Fitting a minibinder to a bacterial four-helix bundle

A patch of leucine, methionine and phenylalanine side chains gives a binder something to bury, but few directional bonds to fix its position. The site on this target, a bacterial four-helix bundle protein, is such a patch, spread across helices and bordered by polar, arginine-bearing loops. A binder has to cover the greasy middle while suiting the charged rim.

Target sequence: MERRISEADWKVFREVRVSALDRFCEHVLSEAGRLVAETGQSSHQRYLAVFKLIERMDKKLGDTFDDPRRSTALLQLMLMRSQDLLTEEEFARFSSETRATVQGVLESFFA

Starting minibinder, 88 residues long: MKRIFYFEVEFGGKKYQGLFAYKVDEDKVKVSIFILDPDNSEFFSFYFTAPKSKKNPRDLALQAAAIFIEALKSGEEVSFEEVLEELQ

The binder begins with a beta sheet laid across the site. Its L19 and F34 meet target L75 and M78, its I4, L19, A21 and S32 gather around target F109, and its E42 and F43 reach target R3.

Nothing here is measured in a lab: the structures are computed, and each effect is judged by how a prediction model scores the interface. Each step starts from the working design, the best so far, and is compared with it.

Step 1. N40T and R58V together are predicted to be beneficial, and both enter the working design. Loop residue T40 only grazes target R3, and helix position 58 has no steady contact before or after. Nearby, the backbones of binder P38 and D39 gain hydrogen bonds to target S71 and R4 respectively, and binder S41 bonds to the S71 backbone, while binder K23 leaves target F110. The loop may be better seated, though neither substitution can be credited alone.

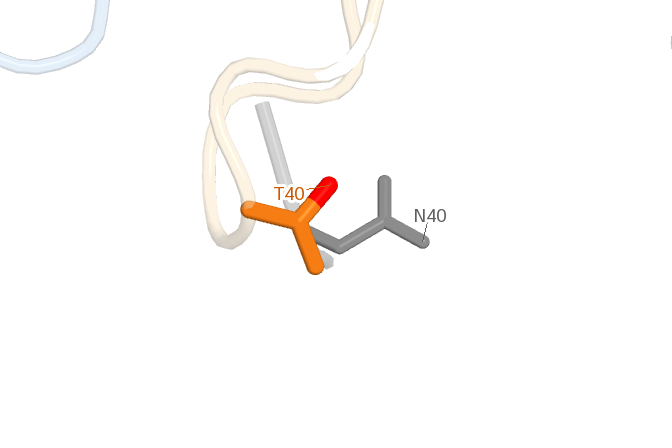
N40T, with the old side chain in gray and the new in orange; target residues, blue in close-ups, are too distant to appear here. Here and below, any dashes link polar atoms that lie close in one sampled model; some don't hold up in repeat predictions, and the text doesn't count them.

Step 2. With L19F and E42I, predicted binding is much weaker. Binder L19, on the second strand, sits among target L75, M78, L79 and F109, whereas binder E42 merely brushes target R3. The variant cannot be placed reliably on the target. Crowding by the rigid phenyl ring is a plausible cause, but E42I may contribute.

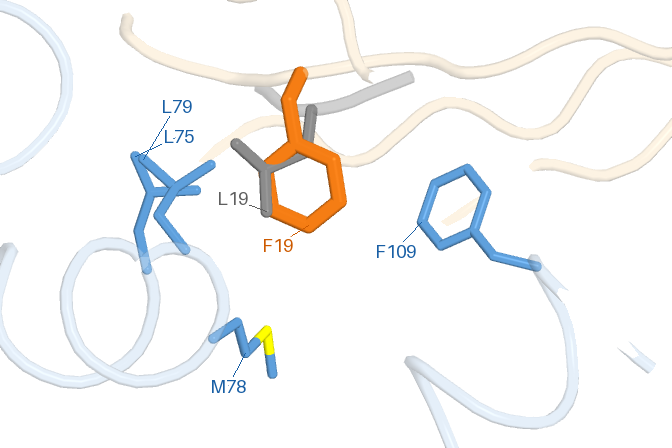
L19F with target L75, M78, L79 and F109.

Step 3. D39Y lowers predicted affinity. This loop position loses its backbone hydrogen bond to target R4, and the tyrosine finds no lasting partner. Binder S41 also loses its bond to target S71, and binder F43 its packing against target T101. Since tyrosine has the same backbone atoms as aspartate, the side chain probably acts by changing how the loop sits.

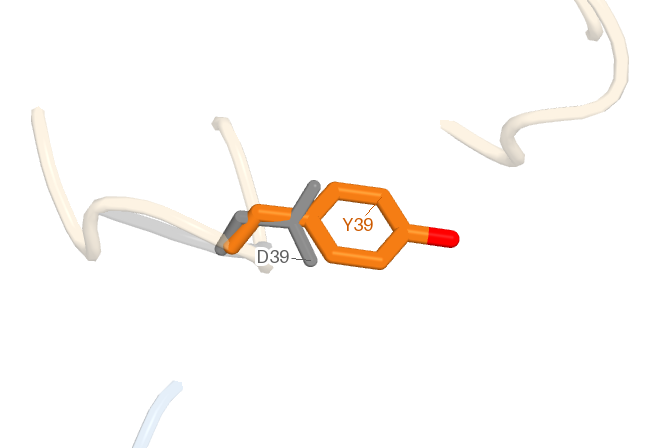
D39Y, with no target residue near enough to draw.

Step 4. K30M is inferior by the score. The lysine, on the third strand, has no steady contact at this stage, while methionine reaches target F110. However, binder D39 loses its bond to target R4, and binder F43 comes away from target T101. The added hydrophobic contact apparently does not repay those losses.

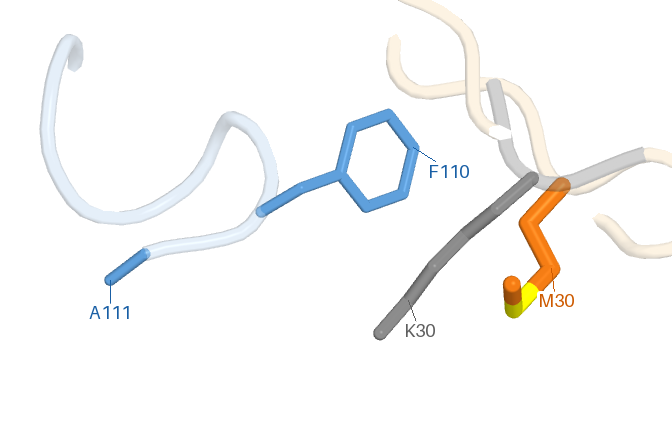
K30M beside target F110 and A111.

Step 5. P38V improves the modelled interface and is carried forward. Valine keeps this loop position's backbone hydrogen bond to target S71 and adds packing against target T72. A small branched side chain can rest against threonine's methyl group, which may explain the gain, as may release from proline's backbone constraint.

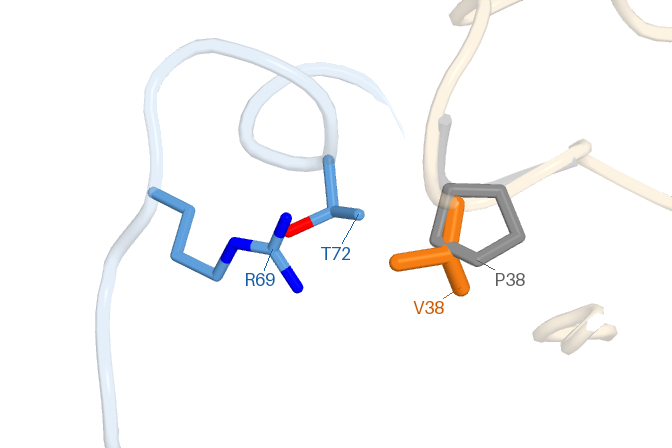
P38V with target R69 and T72.

Step 6. The pair I4A and L36V is predicted to be strongly deleterious. Binder I4, in the loop before the first strand, lies against target F109 and F110, which alanine hardly reaches. On the third strand, position 36 trades target T72 for L75. Binder Q17 also loses target T72, and binder F43 loses target L74 and T101, although binder S32 gains a bond to the target S108 backbone. Trimming both side chains probably leaves the interface underpacked.

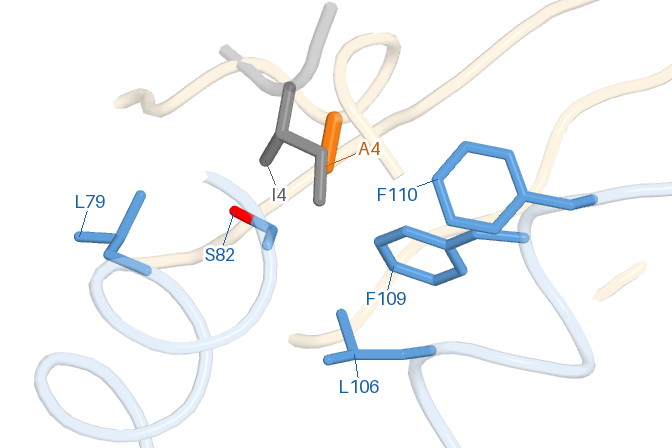
I4A among target L79, S82, L106, F109 and F110.

Step 7. S41G is predicted to be neutral, so the serine stays. On the fourth strand, it rests against target R3 and R4 and hydrogen bonds to the target S71 backbone. Glycine only skims these residues, while binder L36 picks up target L75. Either the serine's contacts are worth little or the new packing offsets their loss.

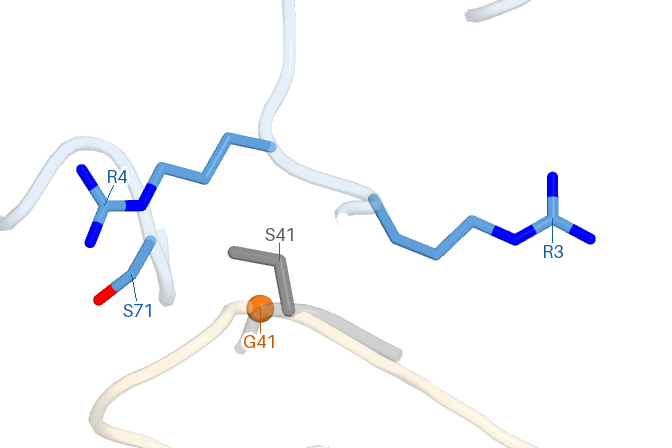
S41G with target R3, R4 and S71.

Step 8. Combining L19Y with V38I makes predicted affinity far lower. Binder L19 had filled the hydrophobic center and V38 had touched target S71 and T72, but no trustworthy binding arrangement now emerges. Tyrosine would bring both bulk and a hydroxyl into greasy surroundings, making it the likelier culprit, though the pair cannot prove that.

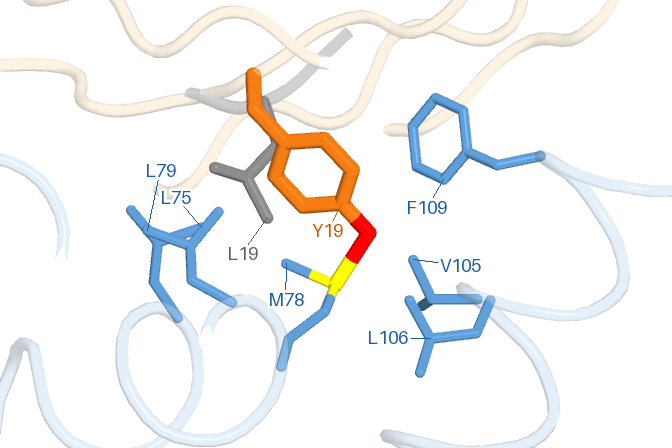
L19Y among target L75, M78, L79, V105, L106 and F109.

Step 9. With F20M and S32V, the modelled interface deteriorates sharply. Beforehand, third-strand S32 lies against target F109, which second-strand F20 scarcely touches. Afterward, the binder's placement is too uncertain to read. Valine might crowd target F109, or losing the phenylalanine might unsettle the binder's own fold.

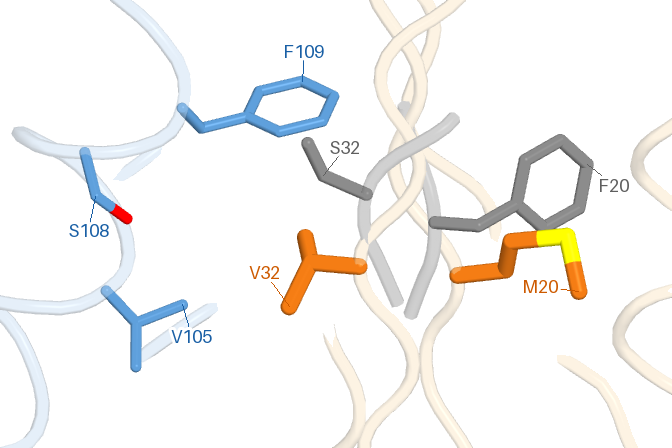
S32V and F20M with target V105, S108 and F109.

Step 10. E42D with F43Y leaves predicted binding about the same, and neither is kept. Both are conservative changes on the fourth strand. Aspartate brushes target R3 as glutamate did, and tyrosine preserves the ring's packing against target L74 and T101. New contacts from binder I4 to target S82 and binder L36 to target L75 bring no evident benefit.

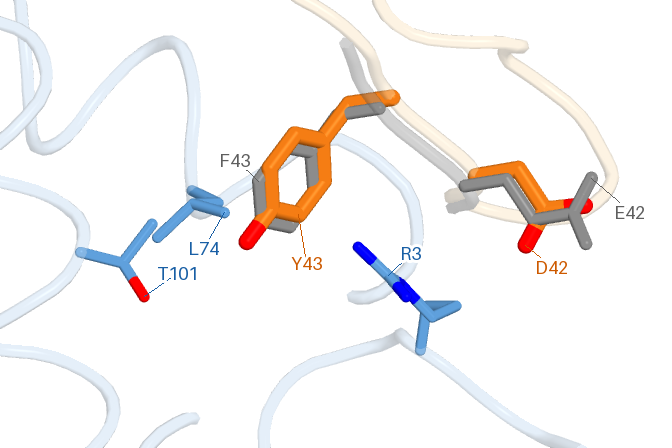
F43Y and E42D with target R3, L74 and T101.

Step 11. V38Y plus E42Y is far inferior by the score. Binder Y38 still meets target T72 but loses the backbone bond to target S71, and position 42 shifts from grazing target R3 to lying against target M1. Binder S41 loses its hold on target R4 and S71, and binder Q17 moves from target T72 to L75. The large rings seem to displace this edge of the binder, and a new salt bridge from binder K2 to target D84 does not rescue it.

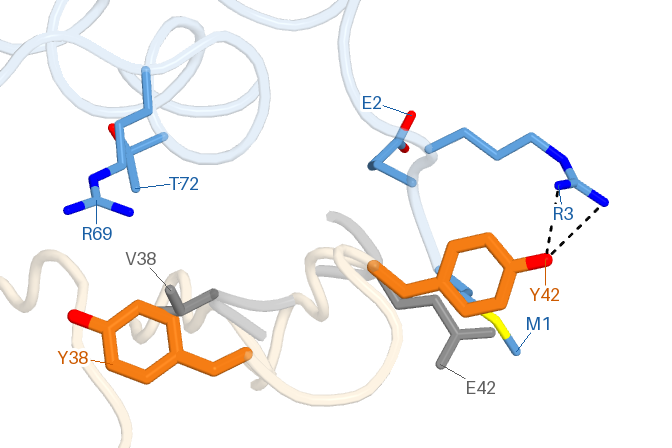
V38Y and E42Y with target M1, E2, R3, R69 and T72.

Step 12. Y6K and L19W make predicted binding much weaker. First-strand Y6 had covered target D63 and L75, sharing the latter with binder L19, and the variant has no dependable modelled position. Lysine could in principle pair with the aspartate, but it gives up an aromatic surface, and tryptophan may be too large for the center. Each aromatic tried at position 19 fares badly, though always alongside another substitution.

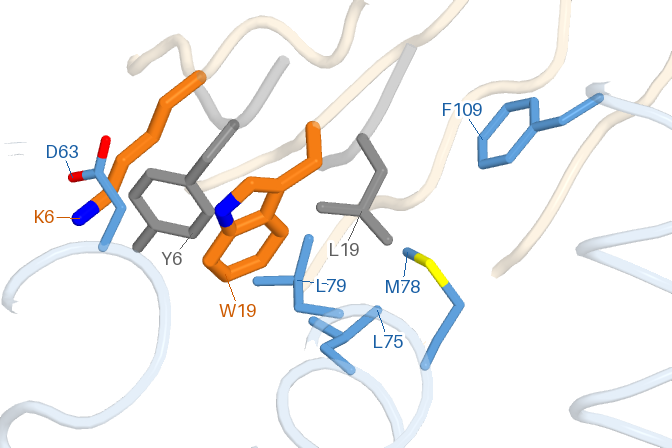
L19W and Y6K with target D63, L75, M78, L79 and F109.

Step 13. With I4V and K73N, predicted affinity is higher, and both join the working design. Valine retains the packing against target F109 and F110 that alanine largely lost, and adds target S82. Binder L36 also gains target L75. Helix position 73 has no steady contact with either side chain, so the contacts point to a snugger fit at position 4 without excluding a role for K73N.

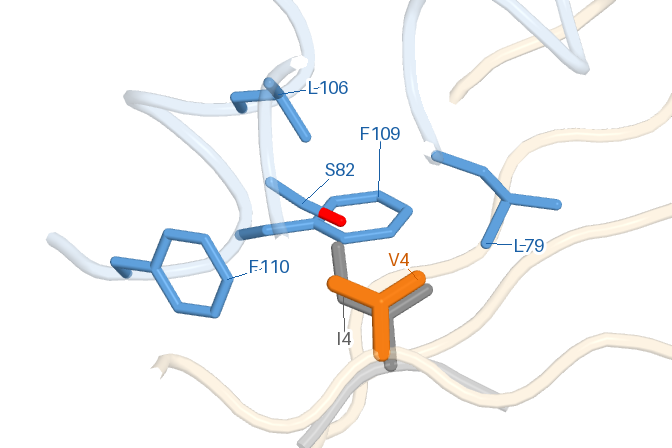
I4V among target L79, S82, L106, F109 and F110.

Step 14. R3K, in the binder's opening loop, is neutral by the score and is not adopted. Arginine and lysine both carry a positive charge and make only glancing contact with target F110, so little changes.

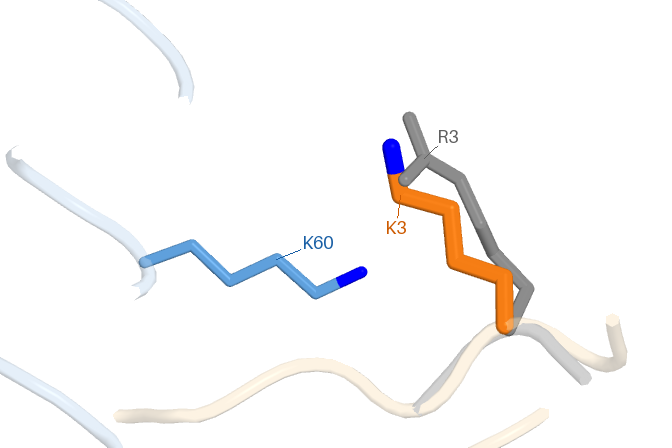
Binder R3K with target K60.

Step 15. F43Y and Y47S leave predicted affinity essentially unchanged, and the working design stands. Binder Y43 keeps the packing against target L74 and T101 but lacks the backbone-to-backbone hydrogen bond that F43 now makes with target M1. Along the same strand, S47 hydrogen bonds to target S108, which Y47 only grazed. Such a bond may gain little over bonding to water.

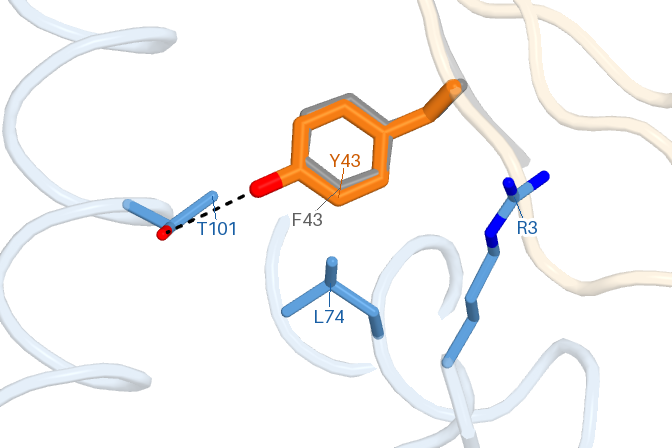
F43Y with target R3, L74 and T101.

Step 16. F43Y alone is predicted to be neutral and is set aside. Again the ring stays on target L74 and T101 while the bond to target M1 disappears. Either aromatic appears to serve, which also suggests that Y47S had little effect in the previous step.

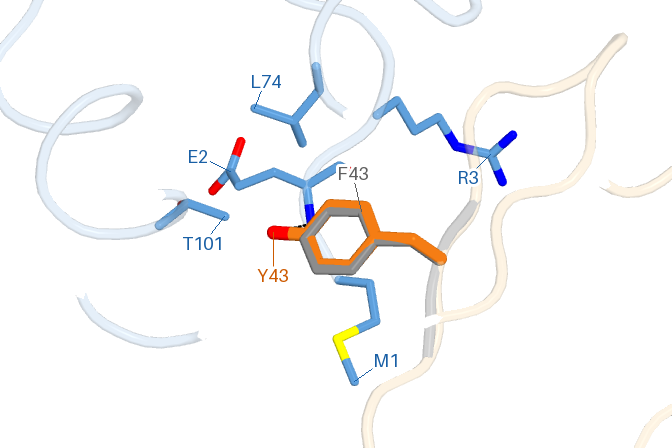
F43Y with target M1, E2, R3, L74 and T101.

Step 17. F20S and K23Q, both on the second strand, are predicted to be highly deleterious. Before and after, position 20 barely reaches target F109 and position 23 barely reaches target A111, and binder Y6 even gains target L79. The contacts do not explain the result. Both steps that replace F20 fare very badly, hinting that it supports the binder's fold, but neither isolates it.

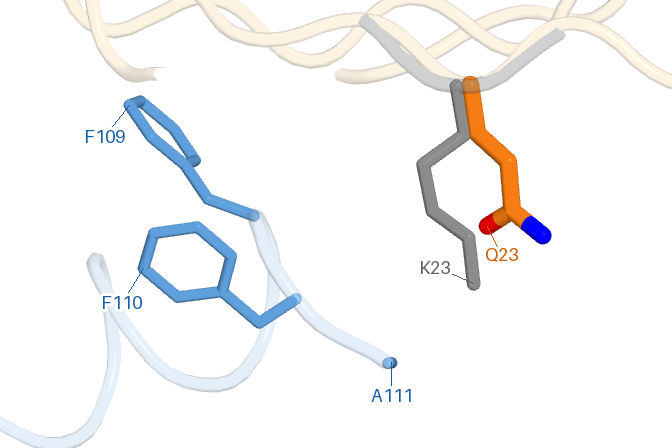
K23Q near target F109, F110 and A111.

Step 18. E42D on its own makes no appreciable difference to predicted binding, so glutamate remains. Binder E42 now rests against target E2, whereas the shorter aspartate lies against target R3 and forms a salt bridge with it. At the rim, the cost of shedding water may cancel the attraction between the charges.

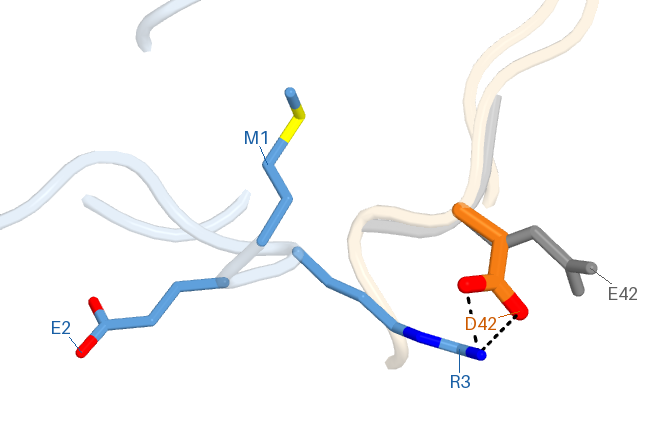
E42D with target M1, E2 and R3.

Step 19. S41G with K55R is about level by the score, and neither is carried forward. Glycine again gives up the serine's packing against target R3 and R4 and its bond to target S71, and binder V4 loses target S82. Loop position 55 has no steady contact either way. The serine side chain once more looks dispensable.

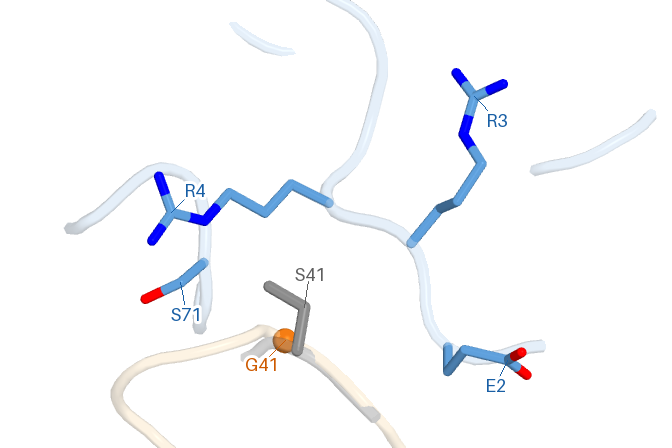
S41G with target E2, R3, R4 and S71.

The best design overall is the one from step 13. It carries I4V, P38V, N40T, R58V and K73N, and its predicted binding is much stronger than that of the starting design, with a confidently modelled interface.

Final sequence: MKRVFYFEVEFGGKKYQGLFAYKVDEDKVKVSIFILDVDTSEFFSFYFTAPKSKKNPVDLALQAAAIFIEALNSGEEVSFEEVLEELQ

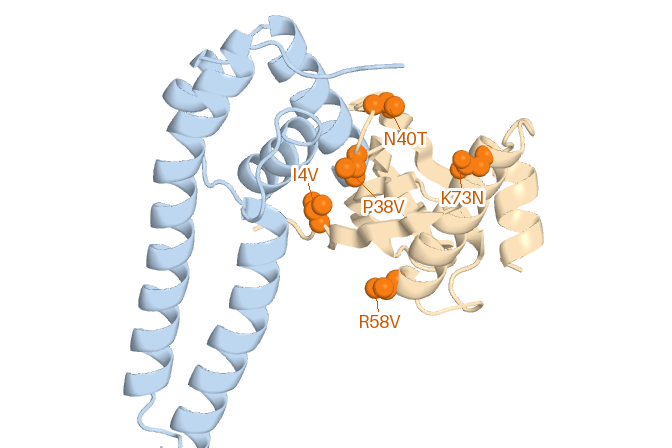
The final complex, with the target in pale blue, the binder in pale orange and the side chains that differ from the start as orange spheres.

For this target, the predictions favor a sheet with closely fitted hydrophobic side chains. Binder L19 and F34 cover the center around target L75, M78 and F109, flanked by binder Y6, A21, S32 and L36. Position 4 does best in the design with valine, which is large enough to reach target F109 and F110. Position 43 accepts phenylalanine or tyrosine against target L74 and T101.

At the polar rim, the predictions favor binder V38 against target T72 and aspartate at binder position 39, with the loop's backbone bonded to target S71 and R4. Binder position 41 tolerates serine or glycine, and 42 takes either acidic residue. The predictions disfavor tyrosine at 39 and methionine at 30. On the less certain evidence of paired substitutions, they also argue against aromatics at 19, tyrosines at both 38 and 42, shrinking 4 to alanine while shortening 36, and replacing F20, however little it touches the target.